The target is a Nudix hydrolase domain-containing protein from Flavobacteriia.

Target sequence: MKKIYRQAVMAVILNPDKKFLIGYSPRDKSYKFPQGGLEKGEDTISCIKRELKEELDYHLEERDILNVYQEKIAYPFPPDVHPVFIGQQLKIVKIRYNPKSNIIPQDDEFSVLHWISPEEMNQYNFEYREKAYHRALEICELI

Starting binder sequence: MKGIYTEEELEEKVKEQRVYAVSKYAETGDYDVMFEVKKKLRELFEADGFPSSKFAKIYKRYFD

Computed backbone of the complex, before any changes:
């Protein structure tokens, strides 16, 4: 069986203090950015809107999308984590936080949420995603 | 019958479809089976009135 990279989208959601949102994943025992896999025929914006609604009850309006980057990040999964995927490739969407929207964990993806600055990254365990997340912050011009 | 499953019954269908989808992908190499299964399962949850976040929660438990 040939394993593939999952095609996905991640959100870098920035508040007025220039902090971005991360959440702890009990399943992965590590922190990660909001993200999810593309469905067939789904474009990047439709995907991230759906994922943020499903994960956080967050209603993303297109006027709050600051950029959709062409460069993807990627990370391999640890061995035998997934029967189909060997890793994930993610497009990055930079988003201005809308405080009128909900930001409430919905689907067990996250047990706790934090707003952090780039300097605080070393206080959180990202496991195998960490190097790729630093690249994502470079792409977003946050480091 | 459409629209008569409990959450527990739908979760069992998700588990069954994971086994089917992984096996079919191993046999064919065609990832489309994973998209088709997700679409079908979403439709089943919606037909029984479950919110999309409930579908996502249960689906991710077995497919992510």
């Amino acid at each position: 069986m040939k394993k593939i990279y999952r095609q996905a989208v991640m959100a870098v959601i920035l508040n007025p203090d220039k902090k971005f949102l991360i959440g702890y994943s009990p399943r992965d025992k590590s922190y990660k950015f909001p993200q999810g896999g593309l469905e067939k025929g789904e474009d990047t914006i439709s995907c991230i809107k759906r994922e943020l609604k499903e994960e956080l009850d967050y209603h993303l309006e297109e006027r709050d999308i600051l950029n959709v980057y062409q460069e993807k990040i990627a990370y391999p999964f640890p061995p035998d984590v997934h029967p189909v995927f060997i890793g994930q490739q993610l497009k990055i969407v930079k988003i201005r936080y809308n405080p009128k929207s909900n930001i409430i964990p919905q689907d067990d993806e996250f047990s706790v949420l934090h707003w952090i600055s780039p300097e605080e990254m070393n206080q959180y365990n990202f496991e195998y995603r960490e190097k790729a997340y630093h690249r994502a912050l470079e792409i977003c011009e946050l480091i | 019958m459409k629209g008569i499953y409990t959450e527990e019954e739908l979760e069992e269908k998700v588990k069954e479809q994971r086994v089917y989808a992984v096996s079919k992908y191993a046999e064919t190499g065609d990832y489309d089976v994973m998209f088709e299964v997700k679409k079908k399962l979403r439709e089943l949850f919606e037909a029984d009135g479950f919110p999309s976040s409930k579908f996502a929660k249960i689906y991710k438990r077995y497919f992510d």

Every structure and every mutation's effect described here is a computed prediction, not a measurement.

Gain, loss or no change in predicted binding from R42K/S52D?

Result: Loss, and the variant cannot be placed reliably. In the starting baseline, the binder's Arg42 (helix 2) forms salt bridges with target Glu39 and Glu54, while its Ser52 (helix 3) grazes that same Glu54. Lysine may bridge the glutamates less well, or aspartate may repel Glu54.

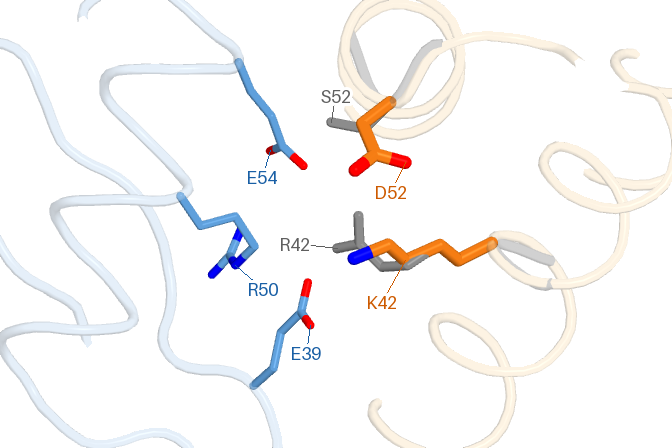
R42K/S52D overlaid on the earlier pose near target Glu39, Arg50 and Glu54, with old side chains gray, new ones orange and target residues blue. Dashes in these pictures mark polar contacts in a single prediction; the description keeps to bonds found in a majority of the models.

Suppose V22I/F35L were present. Would predicted binding be poorer?

Result: No, better, and this becomes the baseline. Binder Ile22 (helix 1) rests on target Pro83, as valine did. In helix 2, Leu35 only brushes target Leu38 and Lys40, whereas phenylalanine lay against Glu39 and Lys40. The smaller side chain may make room for binder Glu36, which gains a salt bridge to Lys40, but neither mutation is tested alone.

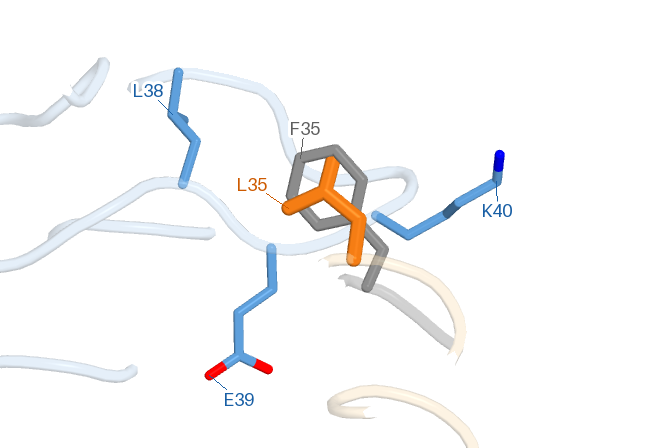
F35L beside target Leu38, Glu39 and Lys40.

Does K57Q help or hurt predicted binding?

Result: Helps, and it joins the baseline. Binder residue 57 (helix 3) still lies against target Asp107 and Asp108, but trades its salt bridge to Asp108 for a hydrogen bond. A neutral amide apparently serves this acidic loop well.

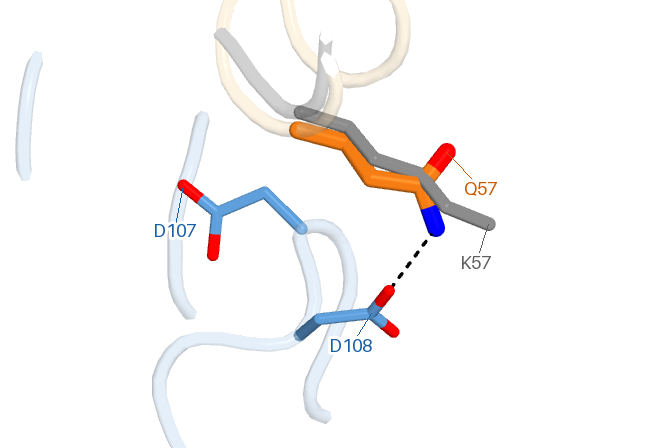
K57Q beside target Asp107 and Asp108.

Should I worry that E43K/Q57R might wreck binding?

Result: Yes, binding is predicted to worsen greatly. Binder Arg57 restores the salt bridge to target Asp108 but leaves Asp107, as does binder Ala56, and binder Lys60 loses its bridge there. Losing hold of Asp107 may be the cost. Binder residue 43 (helix 2) has no lasting contact either way, though its charge reversal could contribute.

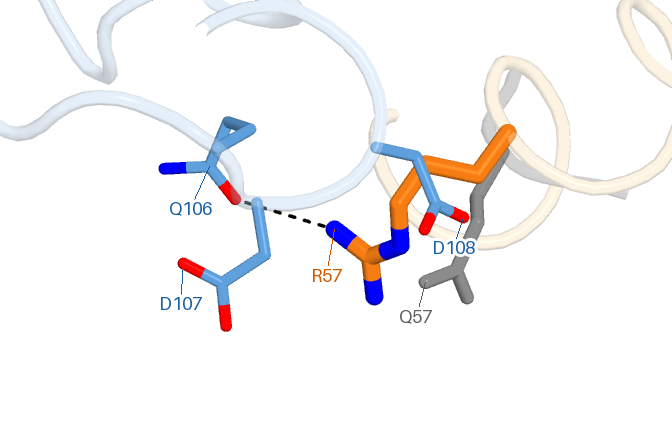
Q57R beside target Gln106, Asp107 and Asp108.

Is the R18S/D64L variant predicted to bind worse than the baseline?

Result: Yes, much worse, with no dependable binding position. The binder's Arg18 (helix 1) only skims target Pro83, while its terminal Asp64 pairs with target Arg6 and Arg27. Both charged side chains are removed, so this variant alone cannot show which matters.

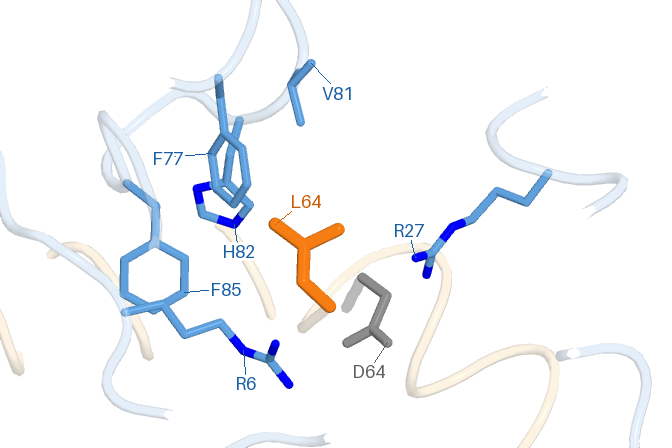
D64L near target Arg6, Arg27, Phe77, His82 and Phe85.

Gain, loss or no change in modelled binding from K60E?

Result: A large loss, leaving the placement uncertain. Binder Lys60 (helix 3) forms salt bridges with target Glu55, Asp107 and Glu109. A glutamate in this acidic cluster probably turns attraction into repulsion.

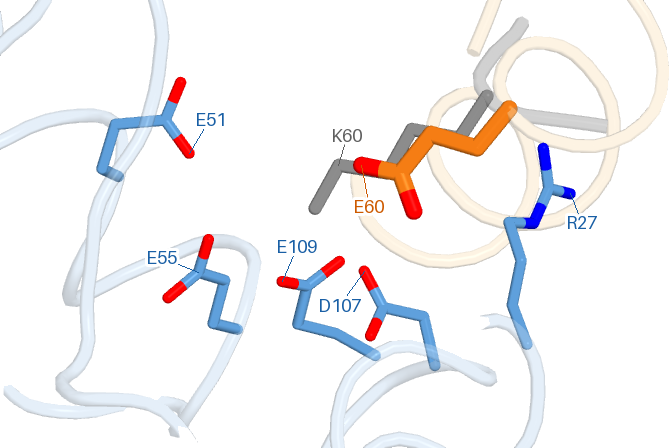
K60E among target Glu51, Glu55, Asp107 and Glu109.

Suppose D64L were present alone. Would predicted binding be poorer?

Result: No, about as good, and the baseline stays. The binder's last residue gives up salt bridges to target Arg6 and Arg27 and settles against Phe77, His82 and Phe85. Hydrophobic contact seems to offset the lost charge pairs. The R18S/D64L loss therefore points to R18S or the combination.

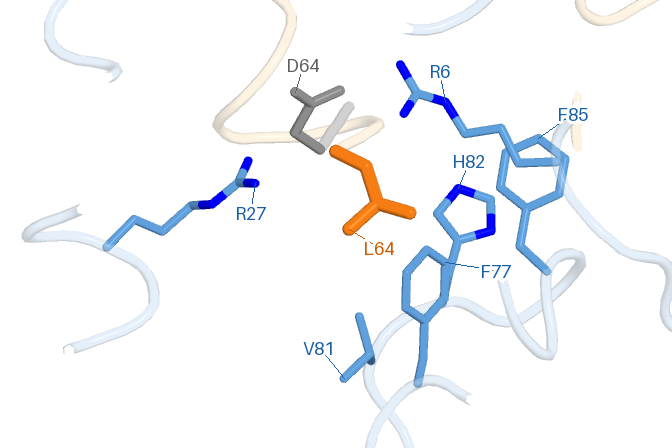
D64L near target Arg6, Arg27, Phe77, His82 and Phe85.

Does D32Q/R42K help or hurt modelled binding?

Result: Hurts badly, and no clear pose emerges. Glutamine removes the charge that pairs binder Asp32 (helix 2) with target Lys40, and lysine again replaces the binder arginine that spans target Glu39 and Glu54. Either could be responsible.

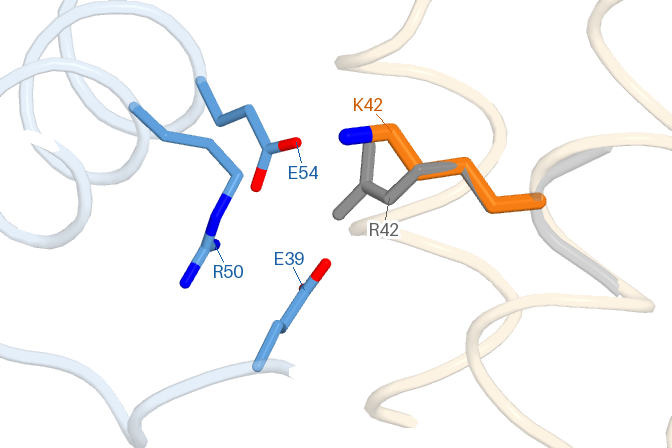
R42K overlaid on the earlier pose near target Glu39, Arg50 and Glu54.

Should I worry that L35D might undermine binding?

Result: Yes, predicted binding falls sharply. Binder Asp35 touches target Lys40 and hydrogen-bonds to its backbone, where leucine made only light contact, but binder Glu36 loses its salt bridge to that lysine. An acid here may displace Glu36, and it sits uncomfortably near target Glu39.

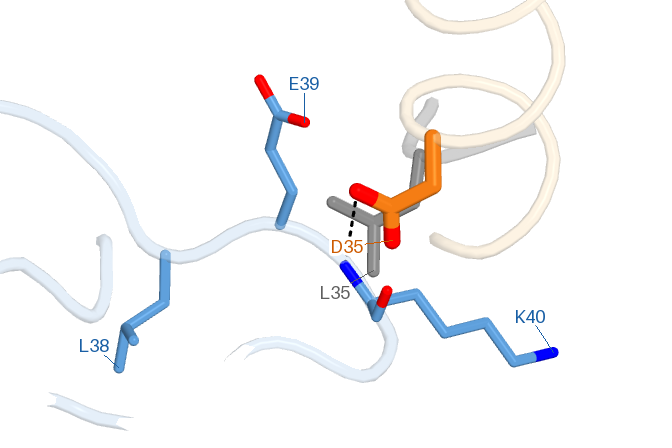
L35D beside target Leu38, Glu39 and Lys40.

Is the F63D/D64L variant predicted to bind worse than the baseline?

Result: No, better, and it becomes the baseline. In the binder's tail, Phe63 reached target His82 through a backbone hydrogen bond, whereas Asp63 both hydrogen-bonds to it and nestles against it. Binder Leu64 exchanges its predecessor's salt bridges for contact with target Arg6, Phe77, His82 and Phe85, plus a backbone hydrogen bond to Arg6. Since D64L alone changes little, F63D appears to make the difference, possibly by working with the leucine.

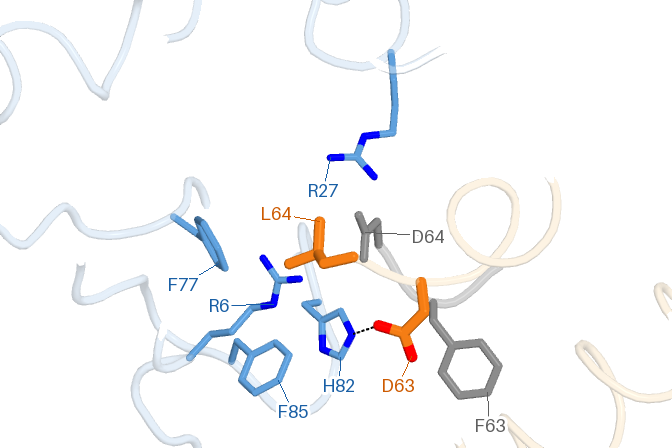
F63D/D64L near target Arg6, Phe77, His82 and Phe85.

Gain, loss or no change in expected binding from D32E/L35M?

Result: A large loss. Binder Glu32 keeps its negative charge but loses the salt bridge to target Lys40, perhaps because its extra length misplaces the carboxylate. Binder Met35 adds target Leu38 to leucine's contacts with Glu39 and Lys40. The lost bridge is a plausible cause, though the mutations are not separated.

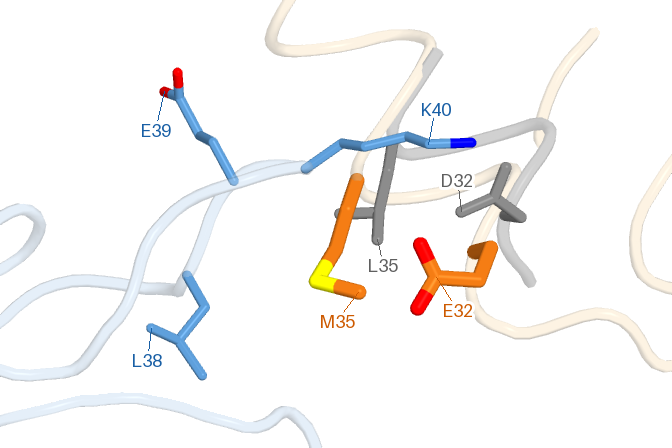
D32E/L35M beside target Leu38, Glu39 and Lys40.

Suppose E36Q/K38R were present. Would predicted binding be poorer?

Result: Yes, far poorer, with no trustworthy pose. In helix 2, binder Glu36 pairs with target Lys40, and binder Lys38 with target Glu39. Glutamine cannot form the first salt bridge, and the bulkier arginine may fit poorly near the like-charged target Arg6.

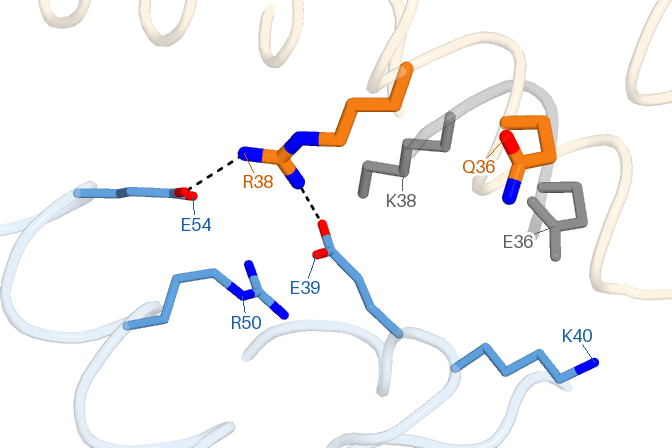
E36Q/K38R near target Glu39, Lys40, Arg50 and Glu54.

Does R42F help or hurt predicted binding?

Result: Hurts severely, and the binder's position becomes unclear. Phenylalanine cannot replace binder Arg42's salt bridges to target Glu39 and Glu54. Those bridges seem to outweigh any repulsion between Arg42 and nearby target Arg50.

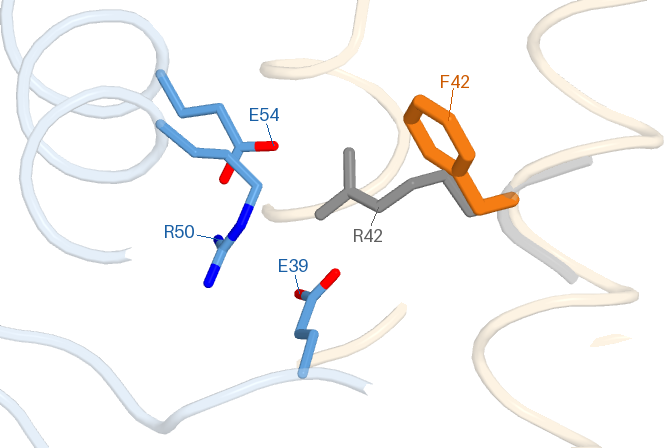
R42F overlaid on the earlier pose near target Glu39, Arg50 and Glu54.

Should I worry that K38L/R42H might spoil binding?

Result: Yes, modelled binding is far weaker and the pose unresolved. Binder Lys38 and Arg42 both pair with target Glu39, and Arg42 also reaches Glu54. Leucine is uncharged and histidine is short and mostly neutral, so both glutamates probably lose their partners.

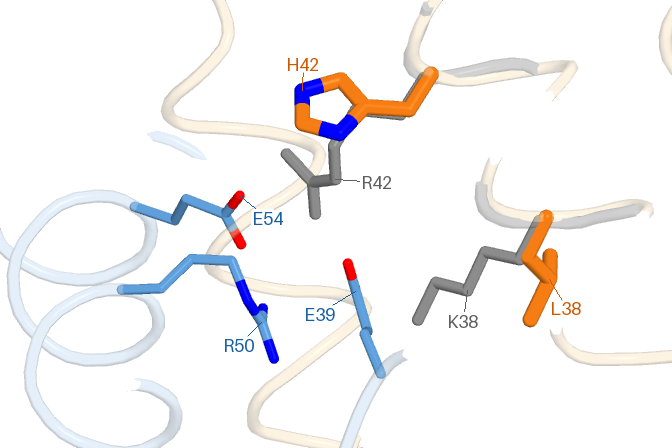
K38L/R42H overlaid on the earlier pose near target Glu39, Arg50 and Glu54.

Is the S52T variant predicted to bind worse than the baseline?

Result: Yes, worse. Binder Thr52 touches and hydrogen-bonds to target Glu54 just as serine does, so the local contacts do not explain the drop. Elsewhere, binder Met34 leaves target Val84 and binder Lys60 sits less snugly against target Asp107, suggesting that the added methyl nudges the binder.

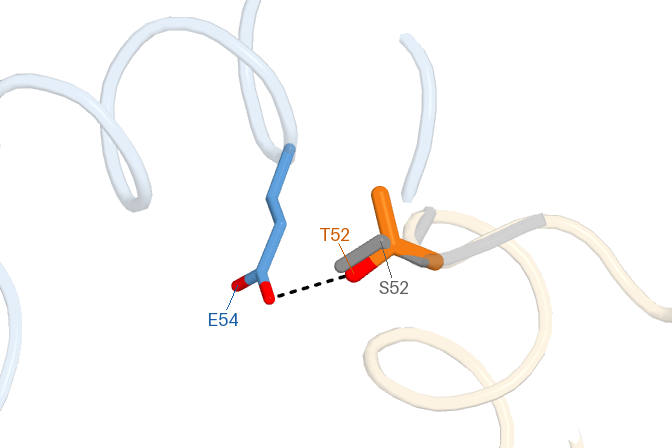
S52T beside target Glu54.

Gain, loss or no change in computed binding from S52Q/A56L?

Result: A large loss, with no settled binding position. The binder's small Ser52 and Ala56 hold helix 3 close to target Glu54, and Ala56 also meets target Asp107. Larger side chains may push the helix away.

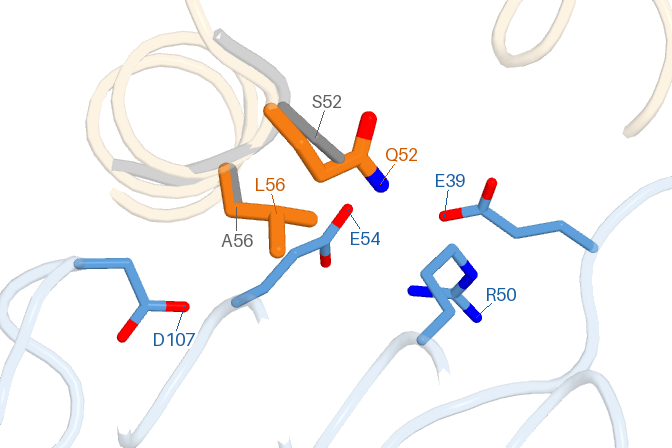
S52Q/A56L overlaid on the earlier pose near target Glu54 and Asp107.

Suppose L35F/R42Q were present. Would expected binding be poorer?

Result: Yes, much poorer, and the placement is unreliable. Binder Leu35, lying against target Glu39 and Lys40, reverts to phenylalanine, which the starting design accommodates. The likelier cause is binder Gln42, which lacks the charge to bridge target Glu39 and Glu54, though it is not tested alone.

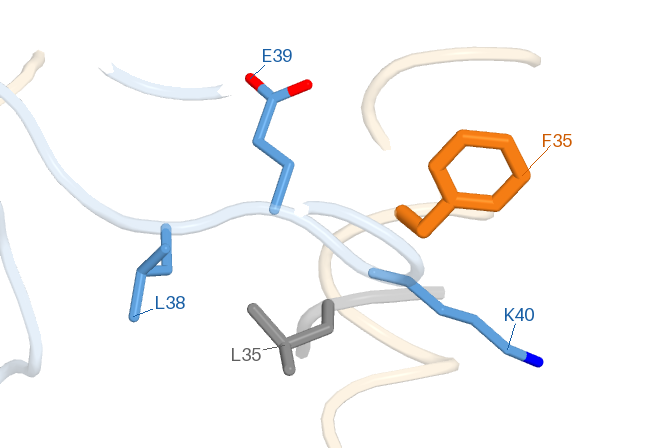
L35F beside target Leu38, Glu39 and Lys40.

Does D32A/L35E help or hurt modelled binding?

Result: Hurts greatly, leaving no convincing pose. Binder Ala32 cannot keep aspartate's salt bridge to target Lys40, and binder Glu35 replaces a hydrophobic contact with a negative charge beside target Glu39. Both may contribute.

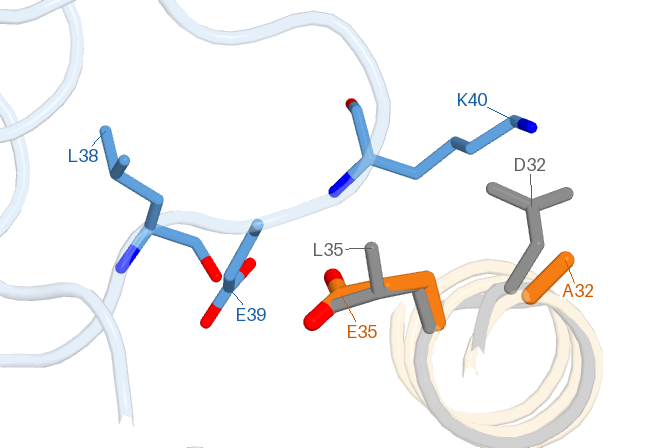
D32A/L35E overlaid on the earlier pose near target Leu38, Glu39 and Lys40.

Should I worry that R42Y might wreck binding?

Result: Yes, predicted binding drops steeply and the pose is in doubt. Tyrosine's hydroxyl can hydrogen-bond, but its neutral ring apparently cannot replace binder Arg42's charge between target Glu39 and Glu54.

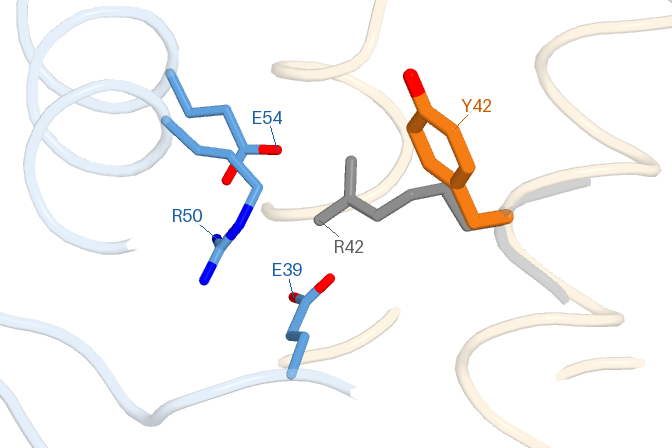
R42Y overlaid on the earlier pose near target Glu39, Arg50 and Glu54.

The best design overall carries V22I/F35L/K57Q/F63D/D64L. It is predicted to bind far better than the start, with a confidently modelled interface.

Final binder sequence: MKGIYTEEELEEKVKEQRVYAISKYAETGDYDVMLEVKKKLRELFEADGFPSSKFAQIYKRYDL

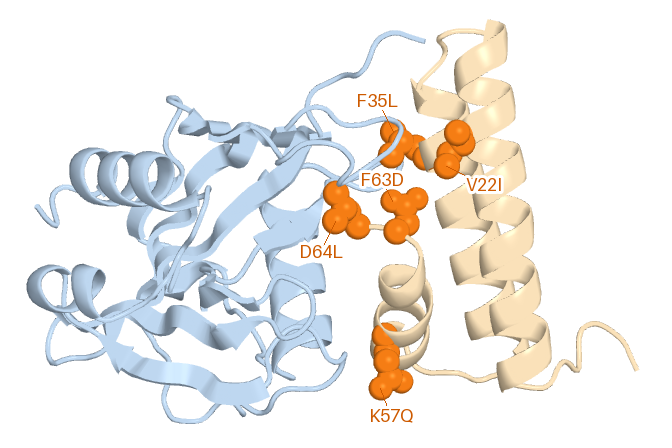
The final complex, with the target pale blue, the binder pale orange and side chains that differ from the start as orange spheres.

The predictions favor a binder that matches this target's charges closely. Binder Arg42 should span target Glu39 and Glu54, and binder Lys60 should face target Asp107 and Glu109. Variants that disturb binder Asp32 or Glu36, which pair with target Lys40, or binder Lys38, which pairs with target Glu39, also fare badly, though each carries a second mutation.

Around these charges, the binder does best with leucine at 35, small residues at 52 and 56, and neutral glutamine at 57 beside target Asp108. Its tail favors Asp63 against target His82 together with Leu64 against target Phe77 and Phe85. Binder Ile22, Tyr25, Ala26, Tyr31 and Met34 cover the hydrophobic patch of target Met1, Ile4, Pro83, Val84 and Phe85, although only position 22 is varied.

The predictions argue against replacing binder Arg42, placing acids at 35 or 60, or adding bulk at 52 and 56. Even a conservative swap such as serine to threonine can carry a predicted cost.